# Mutating a helical minibinder against MraZ

Target, the transcriptional regulator MraZ from Alphaproteobacteria: MAVFLSAFANKVDKKGRVSVPATFRAALDKERSSGVILYPSFKLPCLEGCGDERIEQIVESIDALDAFSEQAENLQTILADSVRLSVDGDGRIMLPEPLAQFAAITDTAMFVGLGRGFQLWEPAAFEDHRRSARDRARESGATLHLVKKDYTGGPEGGRR

Starting binder, 64 residues: MTVEELHMASIFAVNRLENLLWDMADKIDDEDEREELEDRIHRVAFRAEQLILRLKEEAEREEQ

Co-folded model of the target and the binder:
């Protein structure tokens, strides 16, 4: 299972190439993805990114839904808008102009890991989004809740 | 530091170095030279990232 963590700002060259972060490339290799899949976000001014496993899950979810439901139509739109991008031998993808224009990405793309997928943002737009999310969390007093797992490991973030 | 802490610190350090080198390349007026150097900057960063991964994998094998 691929896990995408952390955020990285990478420059986009004049040809529209941008490096995929090294840890994101490692995650894609672990699931043996054929490349990076990008599509426009429904909710945010960013691109959603993932590997093959996630797209297969979307296809399976559509099969389980009523073919004419709003949910099925939304997922089908994701598939129709999705572009598969090859990672070249130097770890870069060619960002298609329509996708770059959608997210307003020009000279810098912010890769943001979100667990099972990631996002690509224009950096200032991401900062605006992050500021708004932090303000909402502070005002609401939100706390982090995790699904508990059985562990036999030692302590994390060691001392000394 | 743990192996994981060293791995992530190294990845972030390479990313920061690459971005600073891009900012230096932006000061070059000659477009052909700037593009050549940008490609070289990328390749240096890519090779460093591959070395970091190799070091992490070897260190993790020693822990098992």
């Amino acid at each position: 299972m691929a896990v995408f963590l952390s955020a990285f700002a990478n420059k986009v060259d004049k040809k529209g190439r941008v490096s995929v972060p090294a840890t994101f490339r490692a995650a894609l290799d672990k699931e043996r993805s054929s490349g990076v899949i990008l599509y426009p976000s429904f909710k945010l001014p960013c691109l959603e990114g993932c590997g093959d496993e996630r797209i297969e899950q979307i296809v399976e979810s559509i099969d389980a839904l009523d073919a004419f439901s709003e949910q099925a139509e939304n997922l089908q739109t994701i598939l129709a808008d999705s572009v598969r991008l090859s990672v070249d031998g130097d770890g870069r993808i060619m960002l298609p102009e329509p996708l770059a224009q959608f997210a307003a990405i020009t000279d810098t793309a912010m890769f943001v890991g979100l667990g099972r997928g990631f996002q690509l943002w224009e950096p200032a737009a991401f900062e605006d989004h992050r500021r708004s999310a932090r303000d909402r969390a502070r005002e609401s007093g939100a706390t982090l809740h995790l699904v508990k797992k059985d562990y036999t490991g030692g302590p994390e973030g060691g001392r000394r | 530091m743990t192996v994981e802490e060293l791995h992530m610190a190294s990845i972030f350090a390479v990313n920061r170095l690459e971005n600073l080198l891009w900012d230096m390349a932006d000061k070059i007026d000659d477009e052909d030279e700037r593009e050549e150097l940008e490609d070289r900057i990328h390749r240096v960063a890519f090779r460093a990232e591959q070395l970091i991964l190799r070091l992490k994998e070897e260190a993790e094998r020693e822990e098992q």

The binder lays two helices across the site. Helix 1 follows the target strand from Phe8 to Lys11 and reaches target Thr23. Helix 2 faces target Lys14, Arg17, Ser19, Arg25 and Arg92, along with the loop around Asp90.

Structures and binding effects alike are computed, not measured, and may be mistaken. Every mutation is in the binder and is made on the template, meaning the best design so far.

## 1. p.Phe12Leu and p.Glu49Lys

With p.Phe12Leu and p.Glu49Lys, the complex is predicted to form far less readily, and no reliable pose emerges. In the template, Phe12 rests on target Ser6 and Phe8, while Glu49 touches target Ala22 and pairs with Arg25. A lysine could repel that arginine, but either mutation may be responsible.

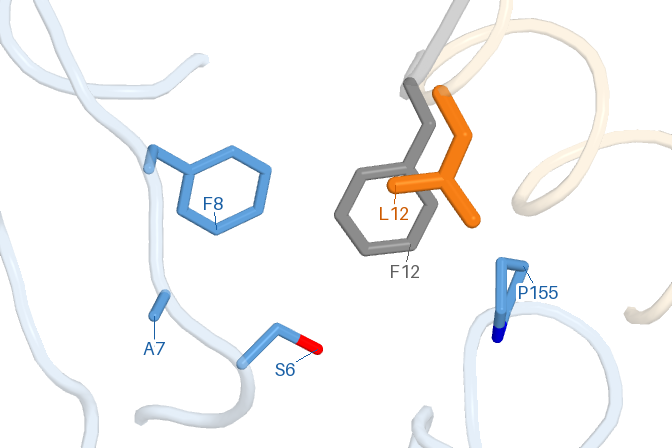
Close-up of p.Phe12Leu near target Ser6, Ala7 and Phe8, with the old side chain gray, the new one orange and target residues blue. These views use one predicted model apiece and draw its polar contacts as dashes; a bond that most other predictions lack is treated as absent in the text.

## 2. p.Met8Gln and p.Phe46Tyr

For modelled binding, p.Met8Gln with p.Phe46Tyr is detrimental. Position 8 trades packing on target Thr23 for a hydrogen bond to Ser6. Tyr46 keeps the phenylalanine's contacts with target Arg25, Asp90 and Gly91 and adds a hydrogen bond to the Gly89 backbone. Polar groups are costly to strip of water, so new hydrogen bonds need not pay.

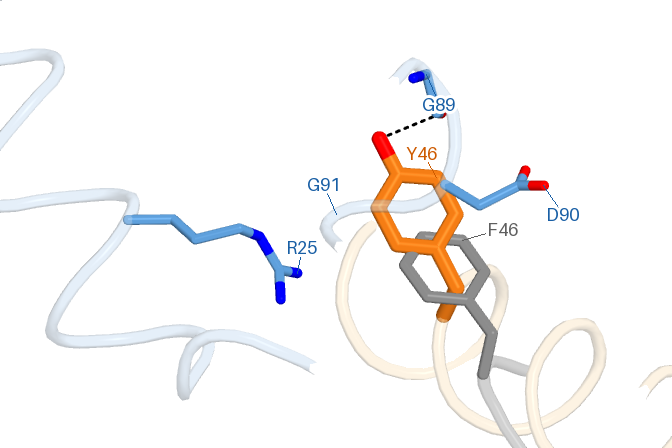
p.Phe46Tyr beside target Arg25, Gly89, Asp90 and Gly91.

## 3. p.Asn19Gln

Introduced into the template, p.Asn19Gln produces a predicted loss in binding. Both amides hydrogen-bond to the backbone of target Ala9, and binder Asp26 gains a salt bridge to target Lys11. The contacts do not explain the loss.

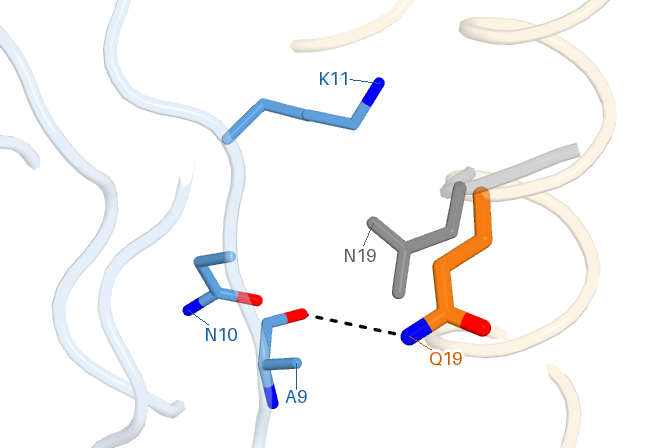
p.Asn19Gln beside target Ala9, Asn10 and Lys11.

## 4. p.Ile11His and p.Glu49Phe

In silico, the affinity of the p.Ile11His, p.Glu49Phe variant declines sharply, and its placement is uncertain. Histidine puts a polar ring where isoleucine packs against target Phe8 and Thr23, while phenylalanine cannot form the salt bridge to target Arg25. Both are plausible costs.

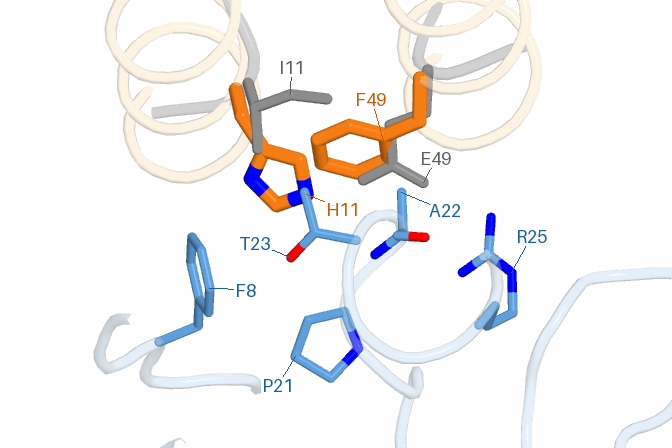
p.Ile11His and p.Glu49Phe with target Phe8, Ala22, Thr23 and Arg25.

## 5. p.Phe12Val and p.Phe46Arg

For p.Phe12Val with p.Phe46Arg, the computed call is strongly unfavorable, with no dependable docking. Valine offers target Phe8 less surface than a ring does, and Arg46 would put a positive charge where phenylalanine lies against target Arg25. This design cannot separate the effects.

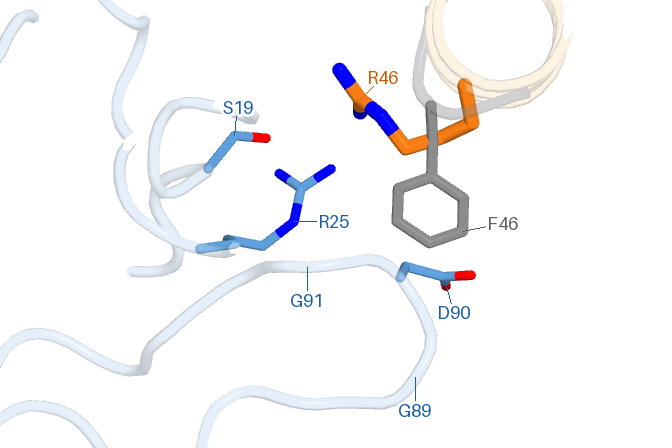
p.Phe46Arg with target Ser19, Arg25 and the Gly89 to Gly91 loop.

## 6. p.Trp22Gln and p.Asp39Tyr

With p.Trp22Gln and p.Asp39Tyr, the complex is expected to form less readily, and the model settles on no trustworthy arrangement. The pair removes an indole lying on target Lys11 and Asp13, and a carboxylate paired with target Arg17 and Arg92. Any relief of repulsion between binder Asp39 and target Asp13 seems insufficient to compensate.

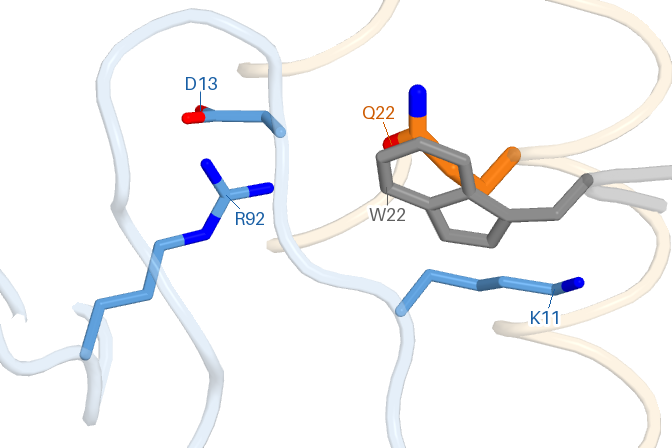
p.Trp22Gln with target Lys11, Asp13 and Arg92.

## 7. p.Asn19Gln and p.Glu49Tyr

As far as predicted binding goes, p.Asn19Gln with p.Glu49Tyr is detrimental. Gln19 again bonds to the target Ala9 backbone, and binder Asp26 again pairs with target Lys11. Tyr49 still touches target Ala22 but gives up the Arg25 salt bridge. Since Gln19 is unfavorable alone, the tyrosine's share is unclear.

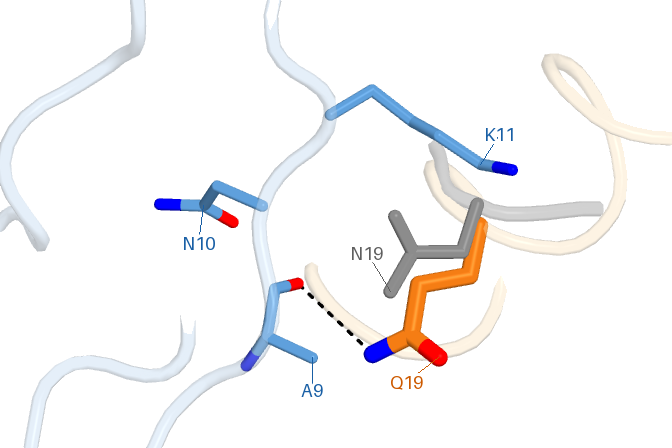
p.Asn19Gln near target Ala9, Asn10 and Lys11.

## 8. p.Asn15Trp

Placed in the template, p.Asn15Trp produces a loss in modelled binding and leaves the pose unresolved. Asn15 packs against target Phe8 and hydrogen-bonds to Asn10. An indole is probably too bulky this close to the strand and a poor substitute for the amide.

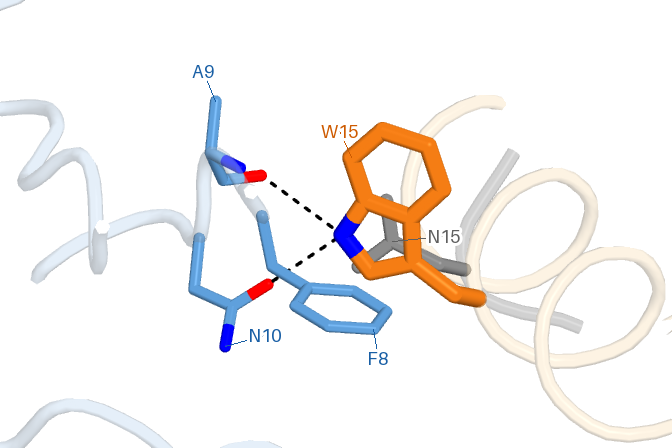
p.Asn15Trp beside target Phe8, Ala9 and Asn10.

## 9. p.Asn19His

The computed affinity of the p.Asn19His variant is on par with the template, which stays. Histidine keeps the backbone hydrogen bond to target Ala9 and also packs against that residue. Binder Trp22 shifts from target Asp13 to Asn10, and target Lys11 swaps binder Asp23 for Asp26 while picking up Glu38. These exchanges appear to cancel.

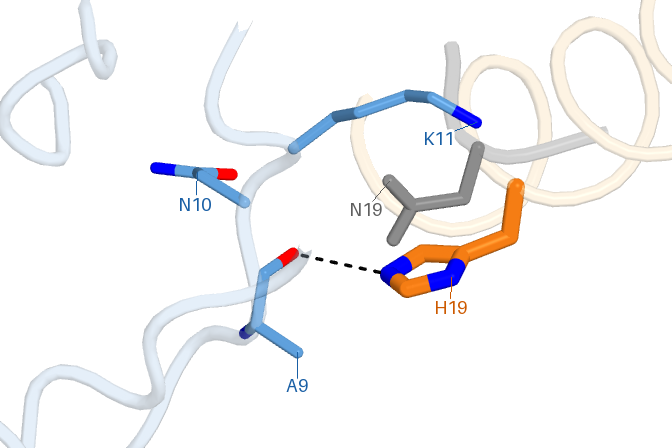
p.Asn19His beside target Ala9, Asn10 and Lys11.

## 10. p.His7Phe and p.Arg43Lys

The prediction for p.His7Phe with p.Arg43Lys is favorable, and this design becomes the template. His7 only grazes target Thr23, whereas Phe7 packs against it. Arg43 has no persistent partner, whereas Lys43 forms a salt bridge with target Asp90, albeit near Arg92. Binder Asp39 also moves clear of target Asp13. Either mutation could supply the gain.

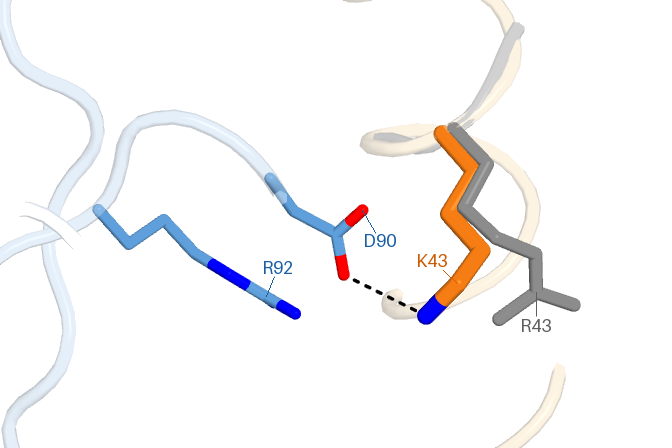
p.Arg43Lys with target Asp90 and Arg92.

## 11. p.Trp22Arg

Upon p.Trp22Arg, the modelled complex forms far less readily. Arginine still lies against target Lys11 but loses the tryptophan's contact with Asp13. Binder Asn19 also lets go of the target Ala9 backbone, and a new salt bridge from binder Asp26 to target Lys11 does not compensate. The broad, uncharged indole probably suits the lysine's aliphatic stem better than a flexible cation does.

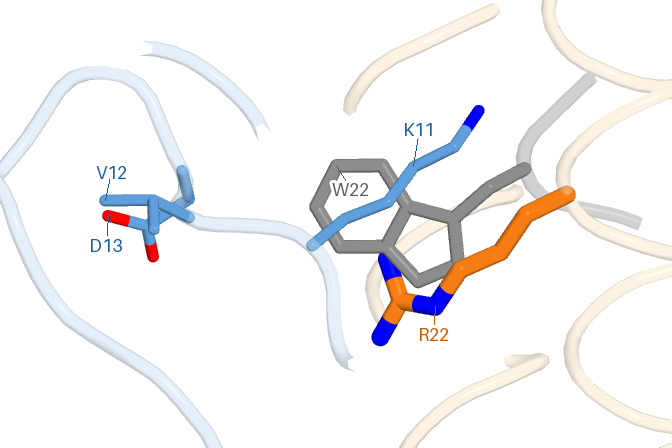
p.Trp22Arg with target Lys11, Val12 and Asp13.

## 12. p.Phe46His

For expected binding, p.Phe46His is detrimental in this template. Histidine hydrogen-bonds to target Arg25 and the Asp90 backbone and still touches Asp90, but no longer packs on Arg25 or Gly91. Here, the polar bonds seem not to repay the lost ring contact.

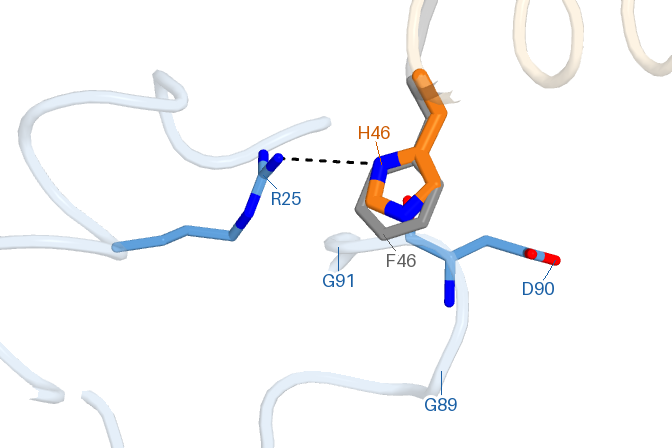
p.Phe46His beside target Arg25, Gly89, Asp90 and Gly91.

## 13. p.His42Arg

Introducing p.His42Arg produces a large predicted gain in binding, and the mutation is carried forward. Like histidine, arginine hydrogen-bonds to target Ser19 and the Asp90 backbone and packs on Arg92, but it trades packing on Asp90 for Ser19. Binder Asn19 now touches target Lys11, binder Phe46 reaches target Gly89, and binder Lys43 clears target Arg92. The longer polar side chain may seat the binder better, outweighing its proximity to the positive target Arg25.

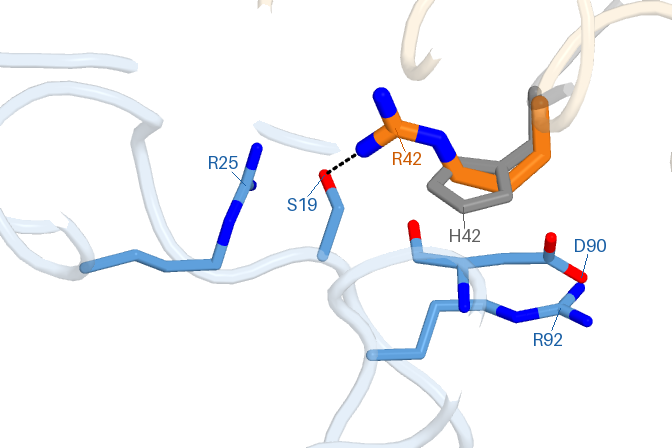
p.His42Arg with target Ser19, Arg25, Asp90 and Arg92.

## 14. p.Phe12His

In silico, the affinity of the p.Phe12His variant is about level with the template, which is retained. Histidine loses target Ser6 but stays against Phe8. A flat ring may be enough here, although leucine and valine, each tested with another mutation, cannot prove that one is required.

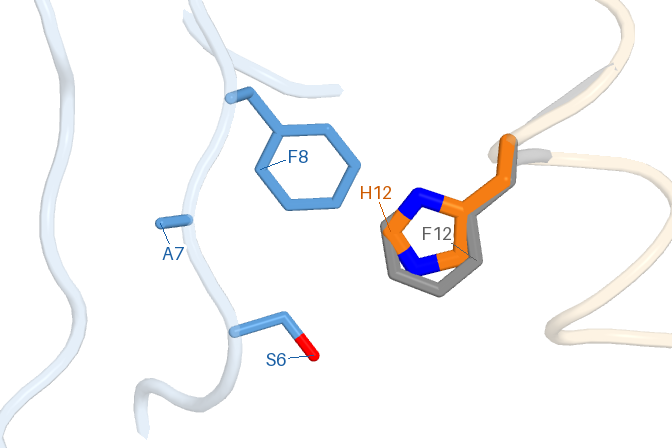
p.Phe12His beside target Ser6, Ala7 and Phe8.

## 15. p.Glu49Leu

The computed verdict on p.Glu49Leu is strongly unfavorable, and no convincing pose remains. Leucine might cover target Ala22 as glutamate does, but cannot pair with Arg25. With this position changed alone, the salt bridge looks important, consistent with the losses in the designs carrying lysine, phenylalanine or tyrosine here.

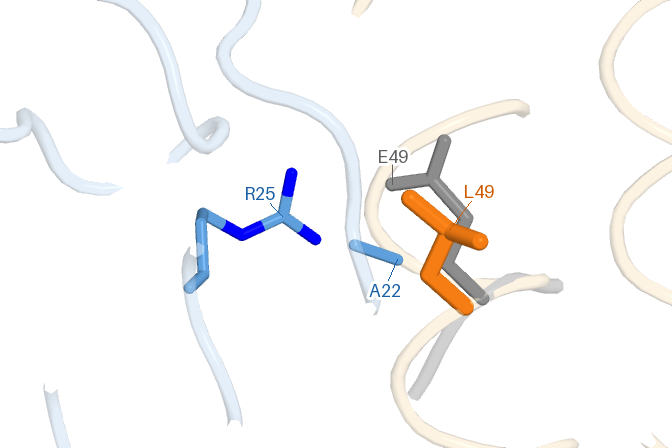
p.Glu49Leu, overlaid on the earlier design's pose, with target Ala22 and Arg25.

## 16. p.Glu38His

With p.Glu38His, the complex is predicted to form more readily, giving a new template. Neither side chain holds a lasting contact with the target. Elsewhere, binder Glu31 gains packing on target Lys14, and binder Arg42 loses its hydrogen bond to the target Asp90 backbone. These shifts offer no clear explanation.

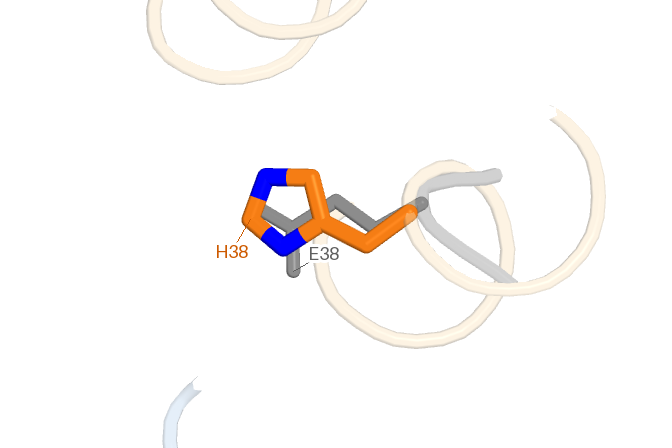
p.Glu38His, with no target residue close enough to be drawn.

## 17. p.Arg42Leu

As far as modelled binding goes, p.Arg42Leu is detrimental. Leucine keeps the packing on target Arg92 but loses all contact with Ser19, and binder Glu31 and Glu35 stop packing on target Lys14. Escaping the charge of target Arg25 does not make up for this, which suggests that reach and hydrogen bonding matter more.

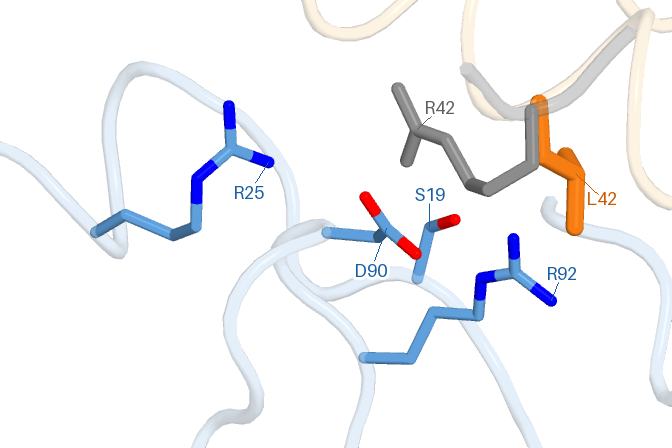
p.Arg42Leu with target Ser19, Arg25, Asp90 and Arg92.

## 18. p.Phe46His

In the current template, p.Phe46His produces no net change in predicted binding and is not kept. Histidine touches only target Asp90, giving up Arg25, Gly89 and Gly91, while binder Arg42 regains its bond to the target Asp90 backbone. The same mutation is unfavorable in design 12, so the intervening changes, perhaps Arg42, seem to cushion the lost packing.

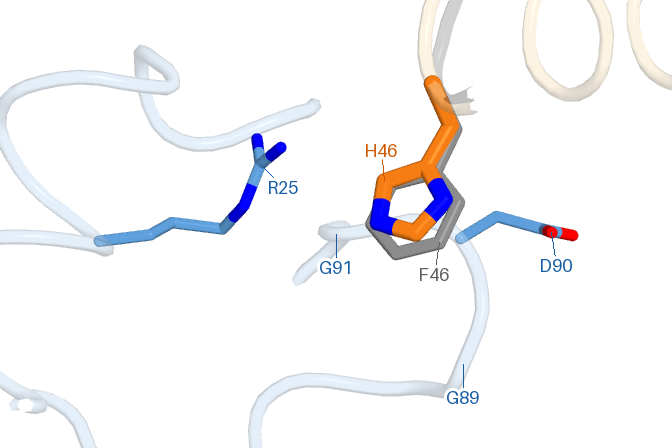
p.Phe46His near target Arg25, Gly89, Asp90 and Gly91.

## The final design

The best overall is design 16, carrying p.His7Phe, p.Glu38His, p.His42Arg and p.Arg43Lys. It is predicted to bind far better than the starting binder, with a confidently modelled interface.

Final sequence: MTVEELFMASIFAVNRLENLLWDMADKIDDEDEREELHDRIRKVAFRAEQLILRLKEEAEREEQ

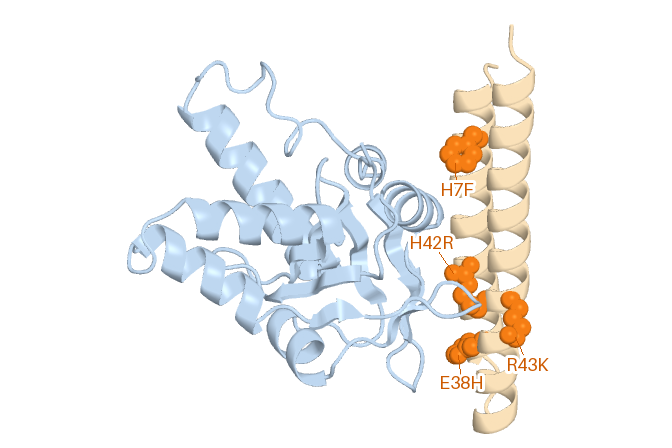
The whole final complex, with the target pale blue, the binder pale orange and side chains that differ from the start as orange spheres.

## What MraZ wants from a binder

On helix 1, the predictions favor nonpolar packing against target Phe8 and Thr23, supplied by Phe7, Ile11 and Phe12, with histidine tolerated at 12. Along the target strand they favor a compact amide at 15, asparagine or histidine at 19 bonding to the Ala9 backbone, and tryptophan at 22 over Lys11.

On helix 2, they favor Glu49 opposite target Arg25 and a long hydrogen-bond donor, arginine, at 42 reaching target Ser19. Phe46 covers the target loop around Asp90, with histidine matching it only in the later template. The modelled interface also pairs binder Asp39 with target Arg17 and Arg92, binder Glu31 and Glu35 with target Lys14, and binder Lys43 with target Asp90, though none of these is tested alone. His38 helps for unclear reasons.

The predictions argue against removing the acid at 49, or placing tryptophan at 15, glutamine at 19, arginine at 22 or leucine at 42. They also caution against counting on an added hydrogen bond to repay lost packing.